The target was a DUF4252 domain-containing protein from Flammeovirga. Its modelled binding site spanned a helical surface, a loop and the adjoining strands, and the binder was a nanobody (VHH).

Target sequence: MKSKLFYAIALMCSLLLFNLSAQSQTKKEKKATLKQLKTKAVKDAKKQAKSLSKQGYTEIPGDLPMAMQLENSYYAKLAQDDMGNPKFFVVFQESKGESFAAAKQSAYQLCLNELATQIGSEIIGRIKTNLSNSESLNDSGSVNEVIGSYQNNVSARLGRTTPIMLLKKVDGGMTFISMSVKYPISEAERIVKDDLRKELAKKSDLQQDEIDGLLDIR

Starting nanobody, numbered sequentially along the chain: DVQLVESGGGLVQPGGSLRLSCAASGDSFFPIIMGWYRQAPGKQRELVATISLFGITNYADSVKGRFTISRDNAKNTVYLQMNSLRPEDTAVYYCNALVAPPLGSQTYYWGQGTLVTVSS

This is the structural model for those sequences.
Amino acid sequence: MKSKLFYAIALMCSLLLFNLSAQSQTKKEKKATLKQLKTKAVKDAKKQAKSLSKQGYTEIPGDLPMAMQLENSYYAKLAQDDMGNPKFFVVFQESKGESFAAAKQSAYQLCLNELATQIGSEIIGRIKTNLSNSESLNDSGSVNEVIGSYQNNVSARLGRTTPIMLLKKVDGGMTFISMSVKYPISEAERIVKDDLRKELAKKSDLQQDEIDGLLDIR
Amino acid sequence: DVQLVESGGGLVQPGGSLRLSCAASGDSFFPIIMGWYRQAPGKQRELVATISLFGITNYADSVKGRFTISRDNAKNTVYLQMNSLRPEDTAVYYCNALVAPPLGSQTYYWGQGTLVTVSS
């Protein structure tokens, strides 16, 4: 009896000490990895800025230097929430036009289209997977129509976004725009869930708990 | 371009173990999230486990306590230690990575898959 209790206590203490040591080692590794990545991001941003400058790209007057814009875009890609998921969609597009305004608007629209594509695959696609894994949902045809119609229009549901990188080049009478946009994934997820909750409640026979289960995309 | 190459699949008895590996290679990139998905015949591809750049893990409920994901950032390699294997773990296992290039959109890449069969 006493020897079994002593073994149990020793095992629990050993597991606790192992877990604490593993946590400390993991934090040290995270700091070293972050330092390496920040150093790499600065180096890569400077290299890309030189390459883009050789191509004739410049920042807009009053905007951050090109290398800092590239660095900020890179940091946005590295940002993670407490669960280790990316914080932002970061999209990049190039476009051209006969004027700065035309080229900028074209690049911005291409960025919104790319955001909609990523929302379609990363958020709406998971909802579709929940739907196909639901064996007995009544009214799955109406649900598919609601989701499909929403996906075709999701870019119009996004709020205003400001580019995190905006560069221009003028060559041969044309203006070229290089643009990156970041968008919070949590905001996109909130918008999609709120919109689909309303549409499914209105246009399908699903109960509220069925809708909530469908929209639970972990 | 980035390539993901899996290894370590095979035939194993119920209760056995396997260790899958997936190495990412390419020019000017780094994986933000790496993970494993699986697809059994006639089923949808499902998440098995993911691991963030800083080591934060996520597991499907069906594999918690039996599977362990880890990564070596110096080698851009992700591992899946699969213990206490069951016949329902039989599937093609796919490596997956969310990759950030210095200039451009972040993009998912997929490996070609490695077969794991759990059978007597």
């Amino acid at each position: 009896m006493k020897s079994k209790l002593f073994y149990a206590i020793a095992l629990m203490c050993s597991l606790l000490l192992f877990n604490l040591s593993a946590q400390s080692q993991t934090k040290k590794e995270k700091k070293a990895t972050l330092k390496q990545l920040k150093t790499k991001a600065v180096k890569d941003a400077k290299k890309q800025a030189k390459s883009l400058s050789k191509q004739g790209y410049t920042e807009i007057p009053g905007d951050l230097p090109m290398a800092m814009q590239l660095e900020n875009s890179y940091y946005a890609k590295l940002a993670q929430d407490d669960m280790g998921n990316p914080k932002f969609f970061v999209v990049f597009q190039e476009s051209k036009g006969e004027s700065f305004a035309a080229a900028k608007q074209s690049a911005y629209q291409l960025c919104l289209n790319e955001l909609a594509t990523q929302i379609g695959s990363e958020i709406i696609g998971r909802i579709k997977t929940n739907l196909s894994n639901s064996e007995s949902l009544n009214d799955s045809g109406s649900v598919n129509e609601v989701i499909g119609s929403y996906q075709n229009n999701v870019s119009a549901r996004l709020g205003r976004t400001t580019p995190i990188m905006l560069l221009k080049k003028v060559d041969g009478g044309m203006t070229f725009i290089s643009m990156s946009v970041k968008y919070p994934i949590s905001e996109a997820e909130r918008i999609v869930k709120d919109d689909l909750r309303k549409e499914l409640a209105k246009k399908s026979d699903l109960q509220q708990d069925e809708i909530d289960g469908l929209l639970d995309i972990r | 371009d980035v390539q993901l190459v899996e290894s370590g699949g095979g035939l194993v008895q119920p209760g056995g173990s396997l260790r899958l590996s997936c190495a990412a290679s390419g020019d000017s990139f780094f994986p933000i999230i790496m993970g494993w998905y699986r697809q059994a015949p006639g089923k949808q591809r499902e998440l098995v486990a993911t691991i963030s750049l800083f080591g934060i893990t996520n597991y499907a409920d069906s594999v918690k306590g039996r599977f362990t994901i880890s990564r070596d950032n110096a080698k851009n390699t992700v591992y899946l230690q699969m213990n206490s294997l069951r016949p329902e773990d039989t599937a093609v296992y796919y490596c997956n990575a969310l990759v950030a290039p210095p200039l451009g959109s972040q993009t998912y890449y997929w490996g070609q898959g490695t077969l794991v069969t759990v059978s007597s």

At the start, CDR1 and CDR2 lay against the target's helices around L37 and L78 and its loop from Q80 to P86. CDR3 ran past target Y74 and K77 to hydrogen-bond with the strand backbone at V90 and F92. Each mutant was made from, and compared with, the running best, initially this starting design. All structures and outcomes here were computed, and none was measured in an experiment.

## Mutant 1: F30I and A100D

With F30I and A100D together, predicted affinity decreased sharply. F30 in CDR1 had rested against target L37, K40 and L78, and A100 in CDR3 against target K77. The mutant could not be placed reliably, and the effects of the two changes could not be separated.

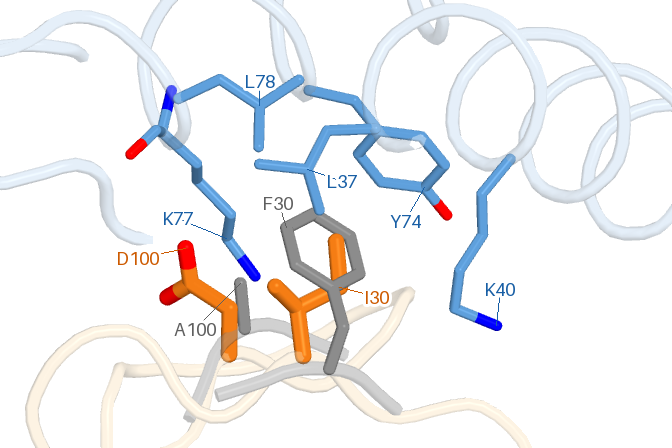
F30I and A100D near target L37, K40, K77 and L78, with old side chains gray, new ones orange and target residues blue. Here and below, any dashes link polar atoms that lie close in one sampled model; some don't hold up in repeat predictions, and the text doesn't count them.

## Mutant 2: P102F and G104N

Pairing P102F with G104N made the modelled interface deteriorate. In CDR3, P102 had touched target D44 and Y74, while the G104 backbone hydrogen-bonded to target K77. No dependable pose emerged to show what replaced these contacts.

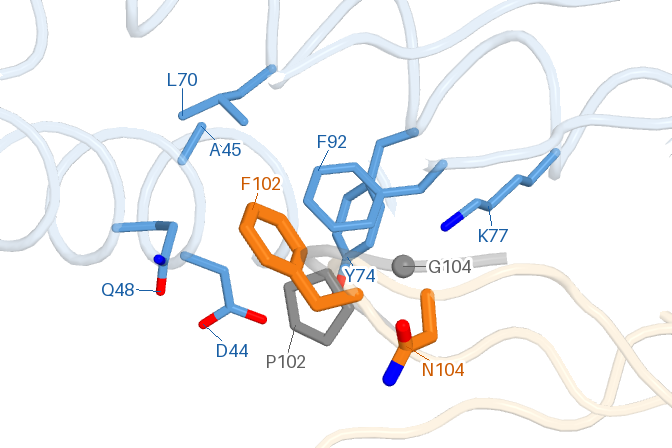
P102F and G104N beside target D44, Y74, K77 and F92.

## Mutant 3: P102F

P102F alone left predicted affinity about the same. The ring kept proline's partners and reached target A45, Q48 and L70. Its backbone also hydrogen-bonded to target K77, and binder Q106 to the backbone of target F88, all without clear benefit. This pointed to G104N as the liability in mutant 2, perhaps because the loop needs glycine's small size or flexibility.

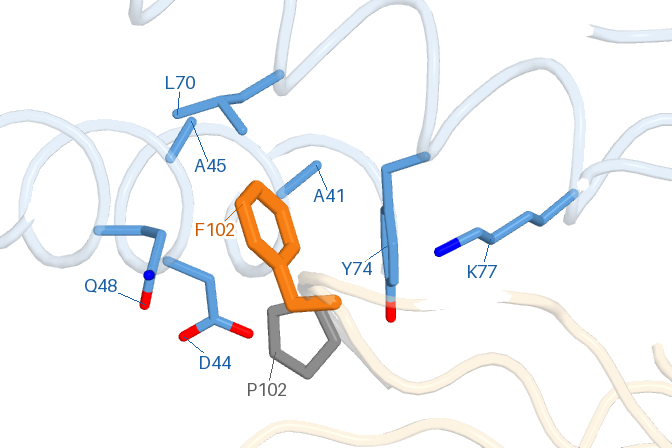
P102F among target D44, A45, Q48, L70 and Y74.

## Mutant 4: Q106E

With Q106E, predicted affinity decreased. The CDR3 glutamine had hydrogen-bonded to the backbone of target V90, and the mutant's placement was uncertain. Glutamate has a similar shape, but its charged side chain cannot donate a hydrogen bond, which may suit this strand poorly.

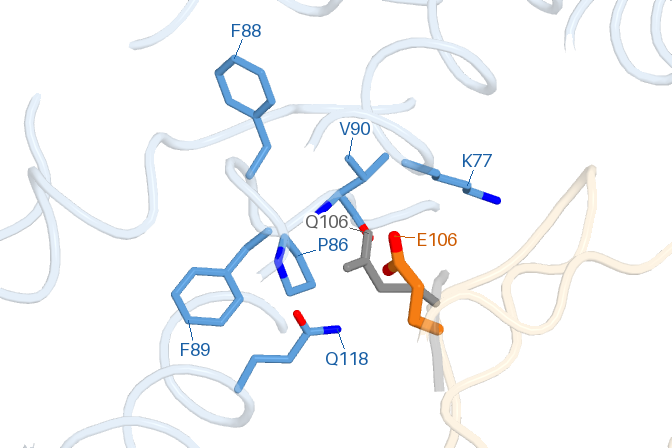
Q106E next to target K77, F88, F89 and V90.

## Mutant 5: S105F

The CDR3 change S105F caused the modelled interface to deteriorate. Serine had formed a hydrogen bond with the backbone of target F92. Phenylalanine adds bulk and lacks the hydroxyl, either of which could have mattered, although there was no trustworthy pose to check.

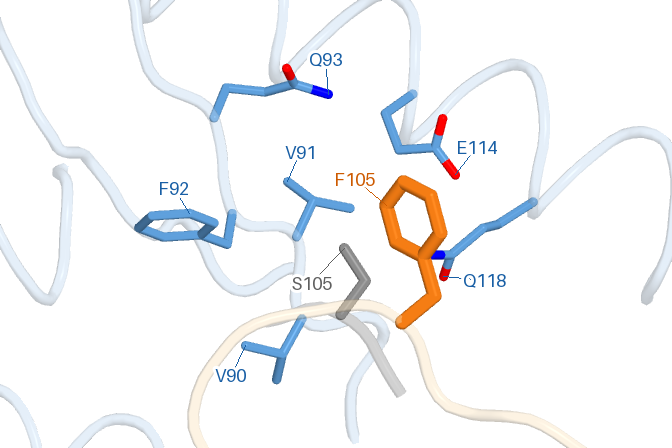
S105F near target V91, F92, E114 and Q118.

## Mutant 6: F30Q

After F30Q in CDR1, predicted affinity was essentially unchanged. Glutamine found no lasting partner in place of target L37, K40 and L78. New contacts elsewhere may have compensated: binder F54 met target L37, binder Q44 met target S132, and binder N58 hydrogen-bonded to the backbone of target M83.

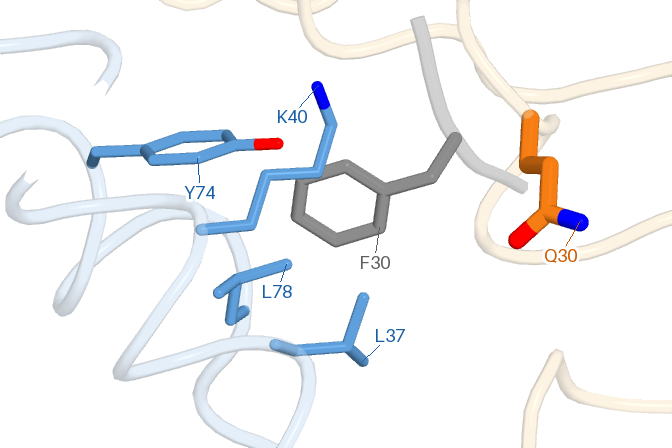
F30Q near target L37, K40, Y74 and L78.

## Mutant 7: L98G

L98G brought a large decrease in predicted affinity. Binder L98 had only grazed target P86, so its contacts did not explain the loss, and the mutant had no well-defined placement. The leucine may support the shape of CDR3, which glycine would loosen.

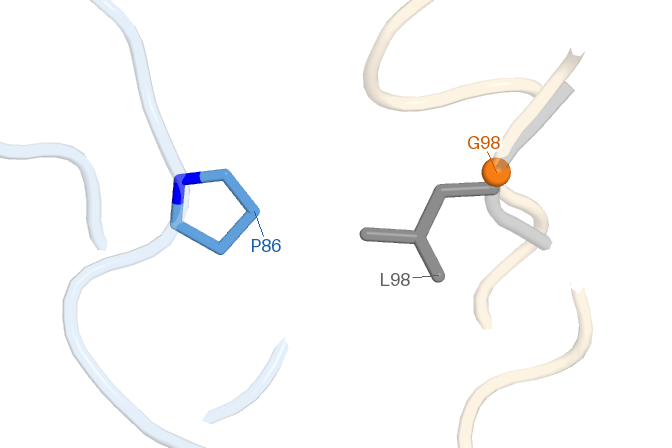
L98G beside target P86.

## Mutant 8: I56S and P102H

When I56S and P102H were combined, the modelled interface deteriorated badly. I56 in CDR2 had lain against target M83 and G84, and P102 against target D44 and Y74. Both changes put polar groups where nonpolar ones had packed, but the pose was unreliable and neither could be blamed individually.

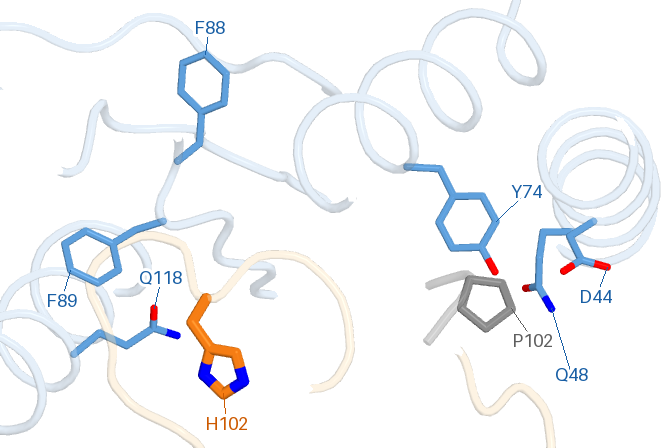
P102H laid onto the earlier design's pose, with target D44, Q48 and Y74.

## Mutant 9: P102L

With P102L, predicted affinity held steady. Like phenylalanine, leucine added target A45, Q48 and L70 to proline's contacts, and binder Q106 again bonded to the backbone of target F88. Touching more of the helices was not enough, and the starting design remained the running best.

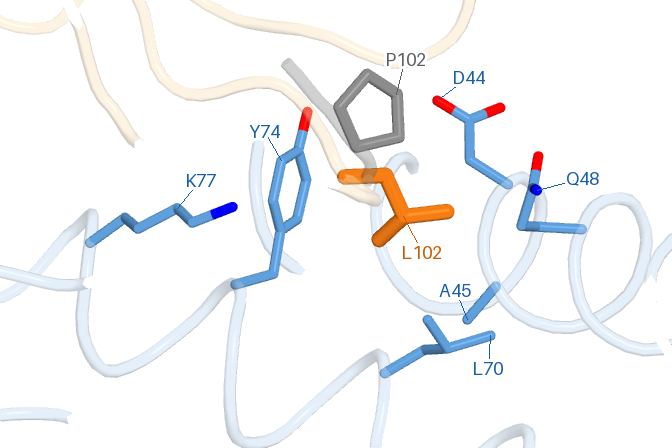
P102L among target D44, A45, Q48, L70 and Y74.

## Mutant 10: P102I

P102I greatly increased predicted affinity and became the running best. Isoleucine kept target D44 and Y74 and added A45 and Q48. Further along CDR3, S105 came against target V91, and Q106 gained a hydrogen bond between its backbone and that of target V90. Since leucine had reached the same helical residues without benefit, shape probably mattered: isoleucine branches next to the backbone and may have seated the loop better along the strand.

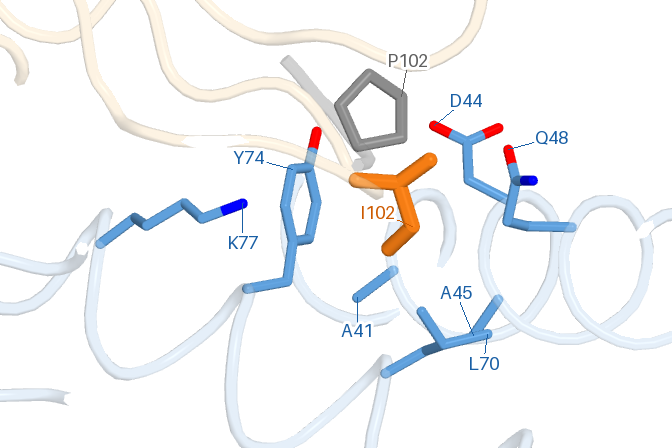
P102I among target D44, A45, Q48 and Y74.

## Mutant 11: I32Q and I102V

I32Q with I102V made the modelled interface deteriorate severely. In CDR1, I32 had only brushed target K77, L78, Q80 and P86, whereas glutamine hydrogen-bonded to the K77 backbone. The shorter valine kept target D44 and Y74 but lost A45 and Q48, and added packing by binder F54 and I56 did not compensate. Valine's reduced reach or the polarity at 32 could have been responsible.

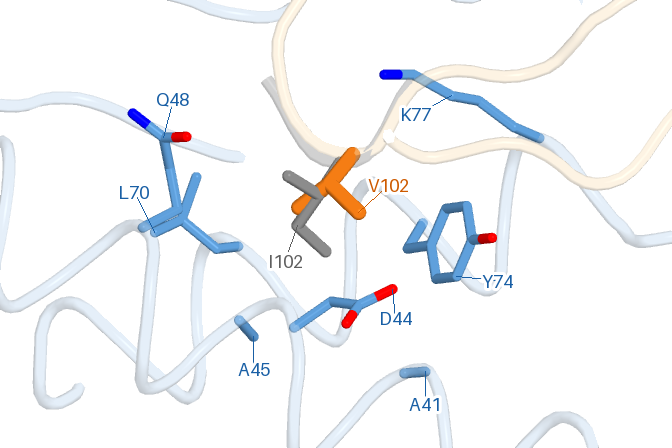
I102V among target D44, A45, Q48 and Y74.

## Mutant 12: S105N

S105N decreased predicted affinity. In the running best, serine touched target V91 and hydrogen-bonded to both E114 and the F92 backbone. Asparagine kept the F92 bond and leaned on that residue, but lost the other two partners. Binder Q106 also lost its backbone pairing with target V90, and binder I33 its contact with target P86. As with S105F, the side chain may have been too large for close approach to the strand.

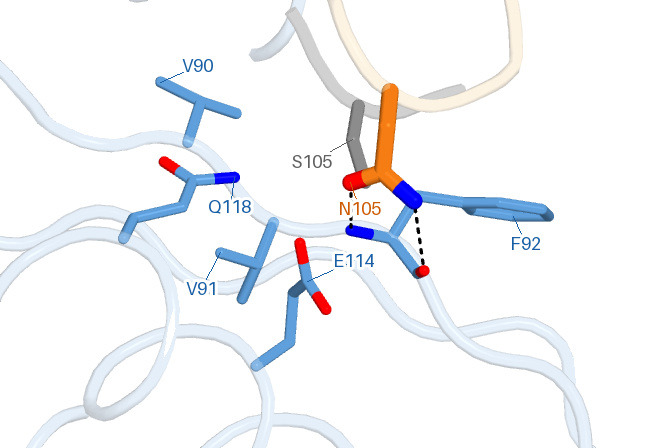
S105N near target V90, V91, F92 and E114.

## Mutant 13: S52A and F54Y

With S52A and F54Y in CDR2, the modelled interface improved, and both changes were carried forward. Alanine sat against target G84 as serine had. Tyrosine kept phenylalanine's contacts with target K30, T33 and L34, but not Q80. The contacts offered no clear reason for the gain, and neither change was tested alone.

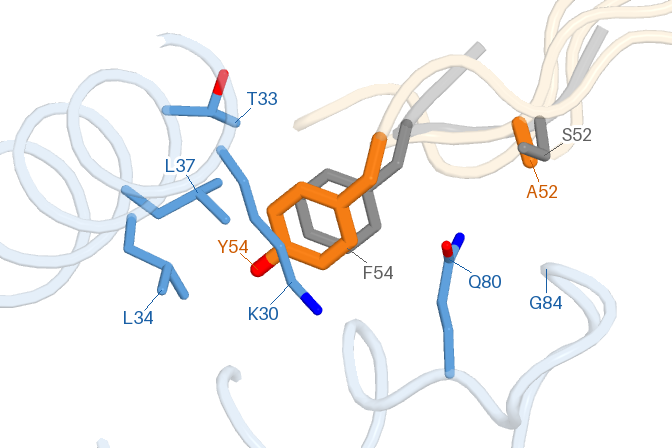
S52A and F54Y near target K30, T33, L34, Q80 and G84.

## Mutant 14: A100H and S105T

Combining A100H and S105T led to a steep decrease in predicted affinity. A100 had been nestled against target Y74, K77 and L78, while S105 engaged target V91, F92 and E114. Both replacements were larger, so crowding was plausible at either site, but no reliable pose was available to show it.

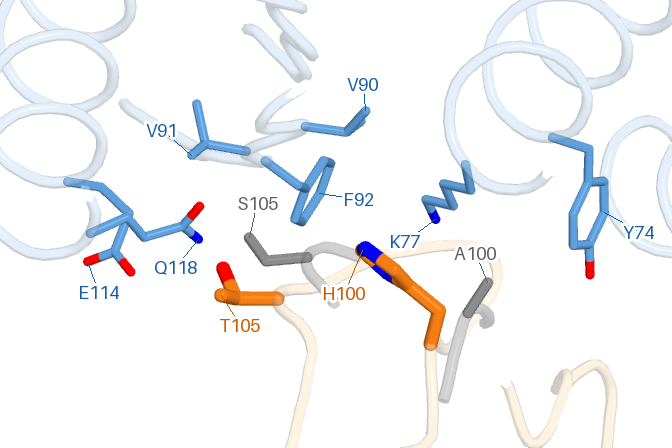
A100H and S105T near target Y74, K77, V91, F92 and E114.

## Mutant 15: Y54Q

After Y54Q, the modelled interface deteriorated. The ring's packing against target K30, T33 and L34 gave way to a hydrogen bond from the binder backbone to K30. CDR1 suffered too: D27 lost its salt bridge to target K47, S28 its contact with target D44, and F29 its backbone bond to target K40. A broad aromatic face probably covered this helix better than a flexible amide, and a new contact between binder L98 and target P86 did not offset the loss.

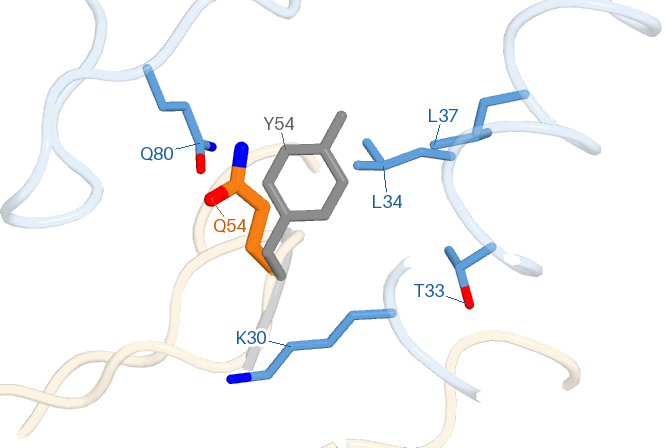
Y54Q beside target K30, T33, L34 and L37.

## Mutant 16: A100V

A100V greatly decreased predicted affinity. Valine still touched target Y74 and K77 but lost L78, and the backbones of binder F29 and F30 lost their hydrogen bonds to Y74. The extra bulk may have disturbed the fit of CDR1 and CDR3 around that tyrosine, consistent with the paired mutants carrying aspartate or histidine here.

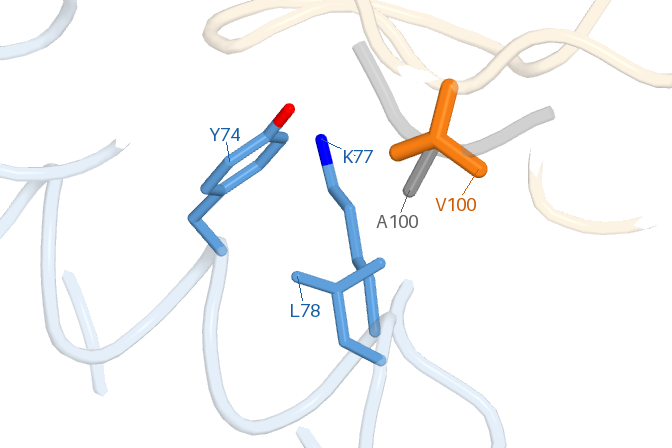
A100V beside target Y74, K77 and L78.

## Mutant 17: F30I

With F30I alone, predicted affinity increased, giving a new running best. Isoleucine kept target L37, K40 and L78 and packed against Y74, where the phenylalanine backbone had made a hydrogen bond. It may have fitted this largely nonpolar patch better, although binder L53 lost contact with target Q80, and binder A100 with target L78. The result suggested that A100D had been the problem in mutant 1, though the background had since changed.

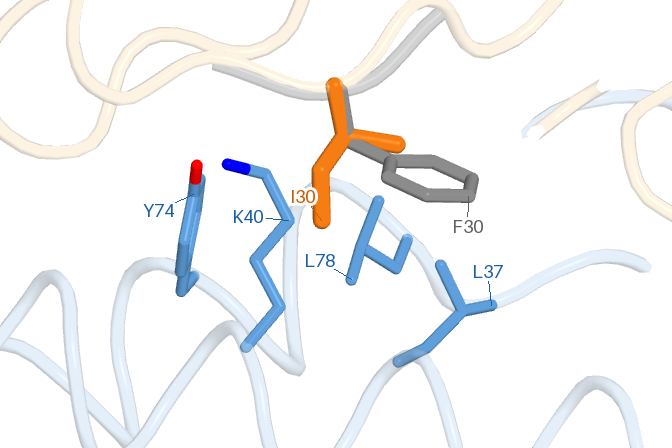
F30I among target L37, K40, Y74 and L78.

## The overall best

The best design was mutant 17, carrying F30I, S52A, F54Y and P102I. Its interface was modelled with confidence, and its predicted affinity was far above that of the start.

Final sequence: DVQLVESGGGLVQPGGSLRLSCAASGDSFIPIIMGWYRQAPGKQRELVATIALYGITNYADSVKGRFTISRDNAKNTVYLQMNSLRPEDTAVYYCNALVAPILGSQTYYWGQGTLVTVSS

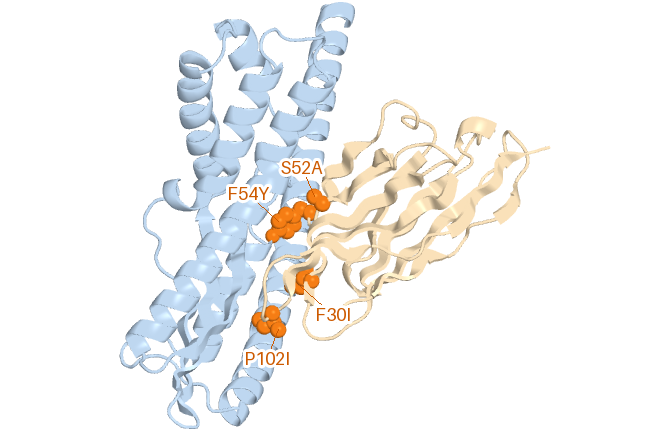
The final complex, with the target pale blue, the binder pale orange and the side chains that differ from the start as orange spheres.

## What this target wants from a binder

The predictions favored a CDR3 that bridged the target's helices and strand with closely fitted side chains. Isoleucine at binder position 102, against target D44, A45, Q48 and Y74, gave the clearest gain, whereas leucine and phenylalanine were no better than proline. Alanine was preferred at 100, and serine at 105 and glutamine at 106 supplied hydrogen bonds to the strand. Binder L98 and probably G104 were worth keeping. Binder L103 rested on target Q48, F92 and M165 but was never varied.

Outside CDR3, the predictions favored isoleucine at 30 and an aromatic ring at 54, best as tyrosine together with alanine at 52. They argued against added bulk at 100 or 105, glutamate at 106, glycine at 98 and glutamine at 54.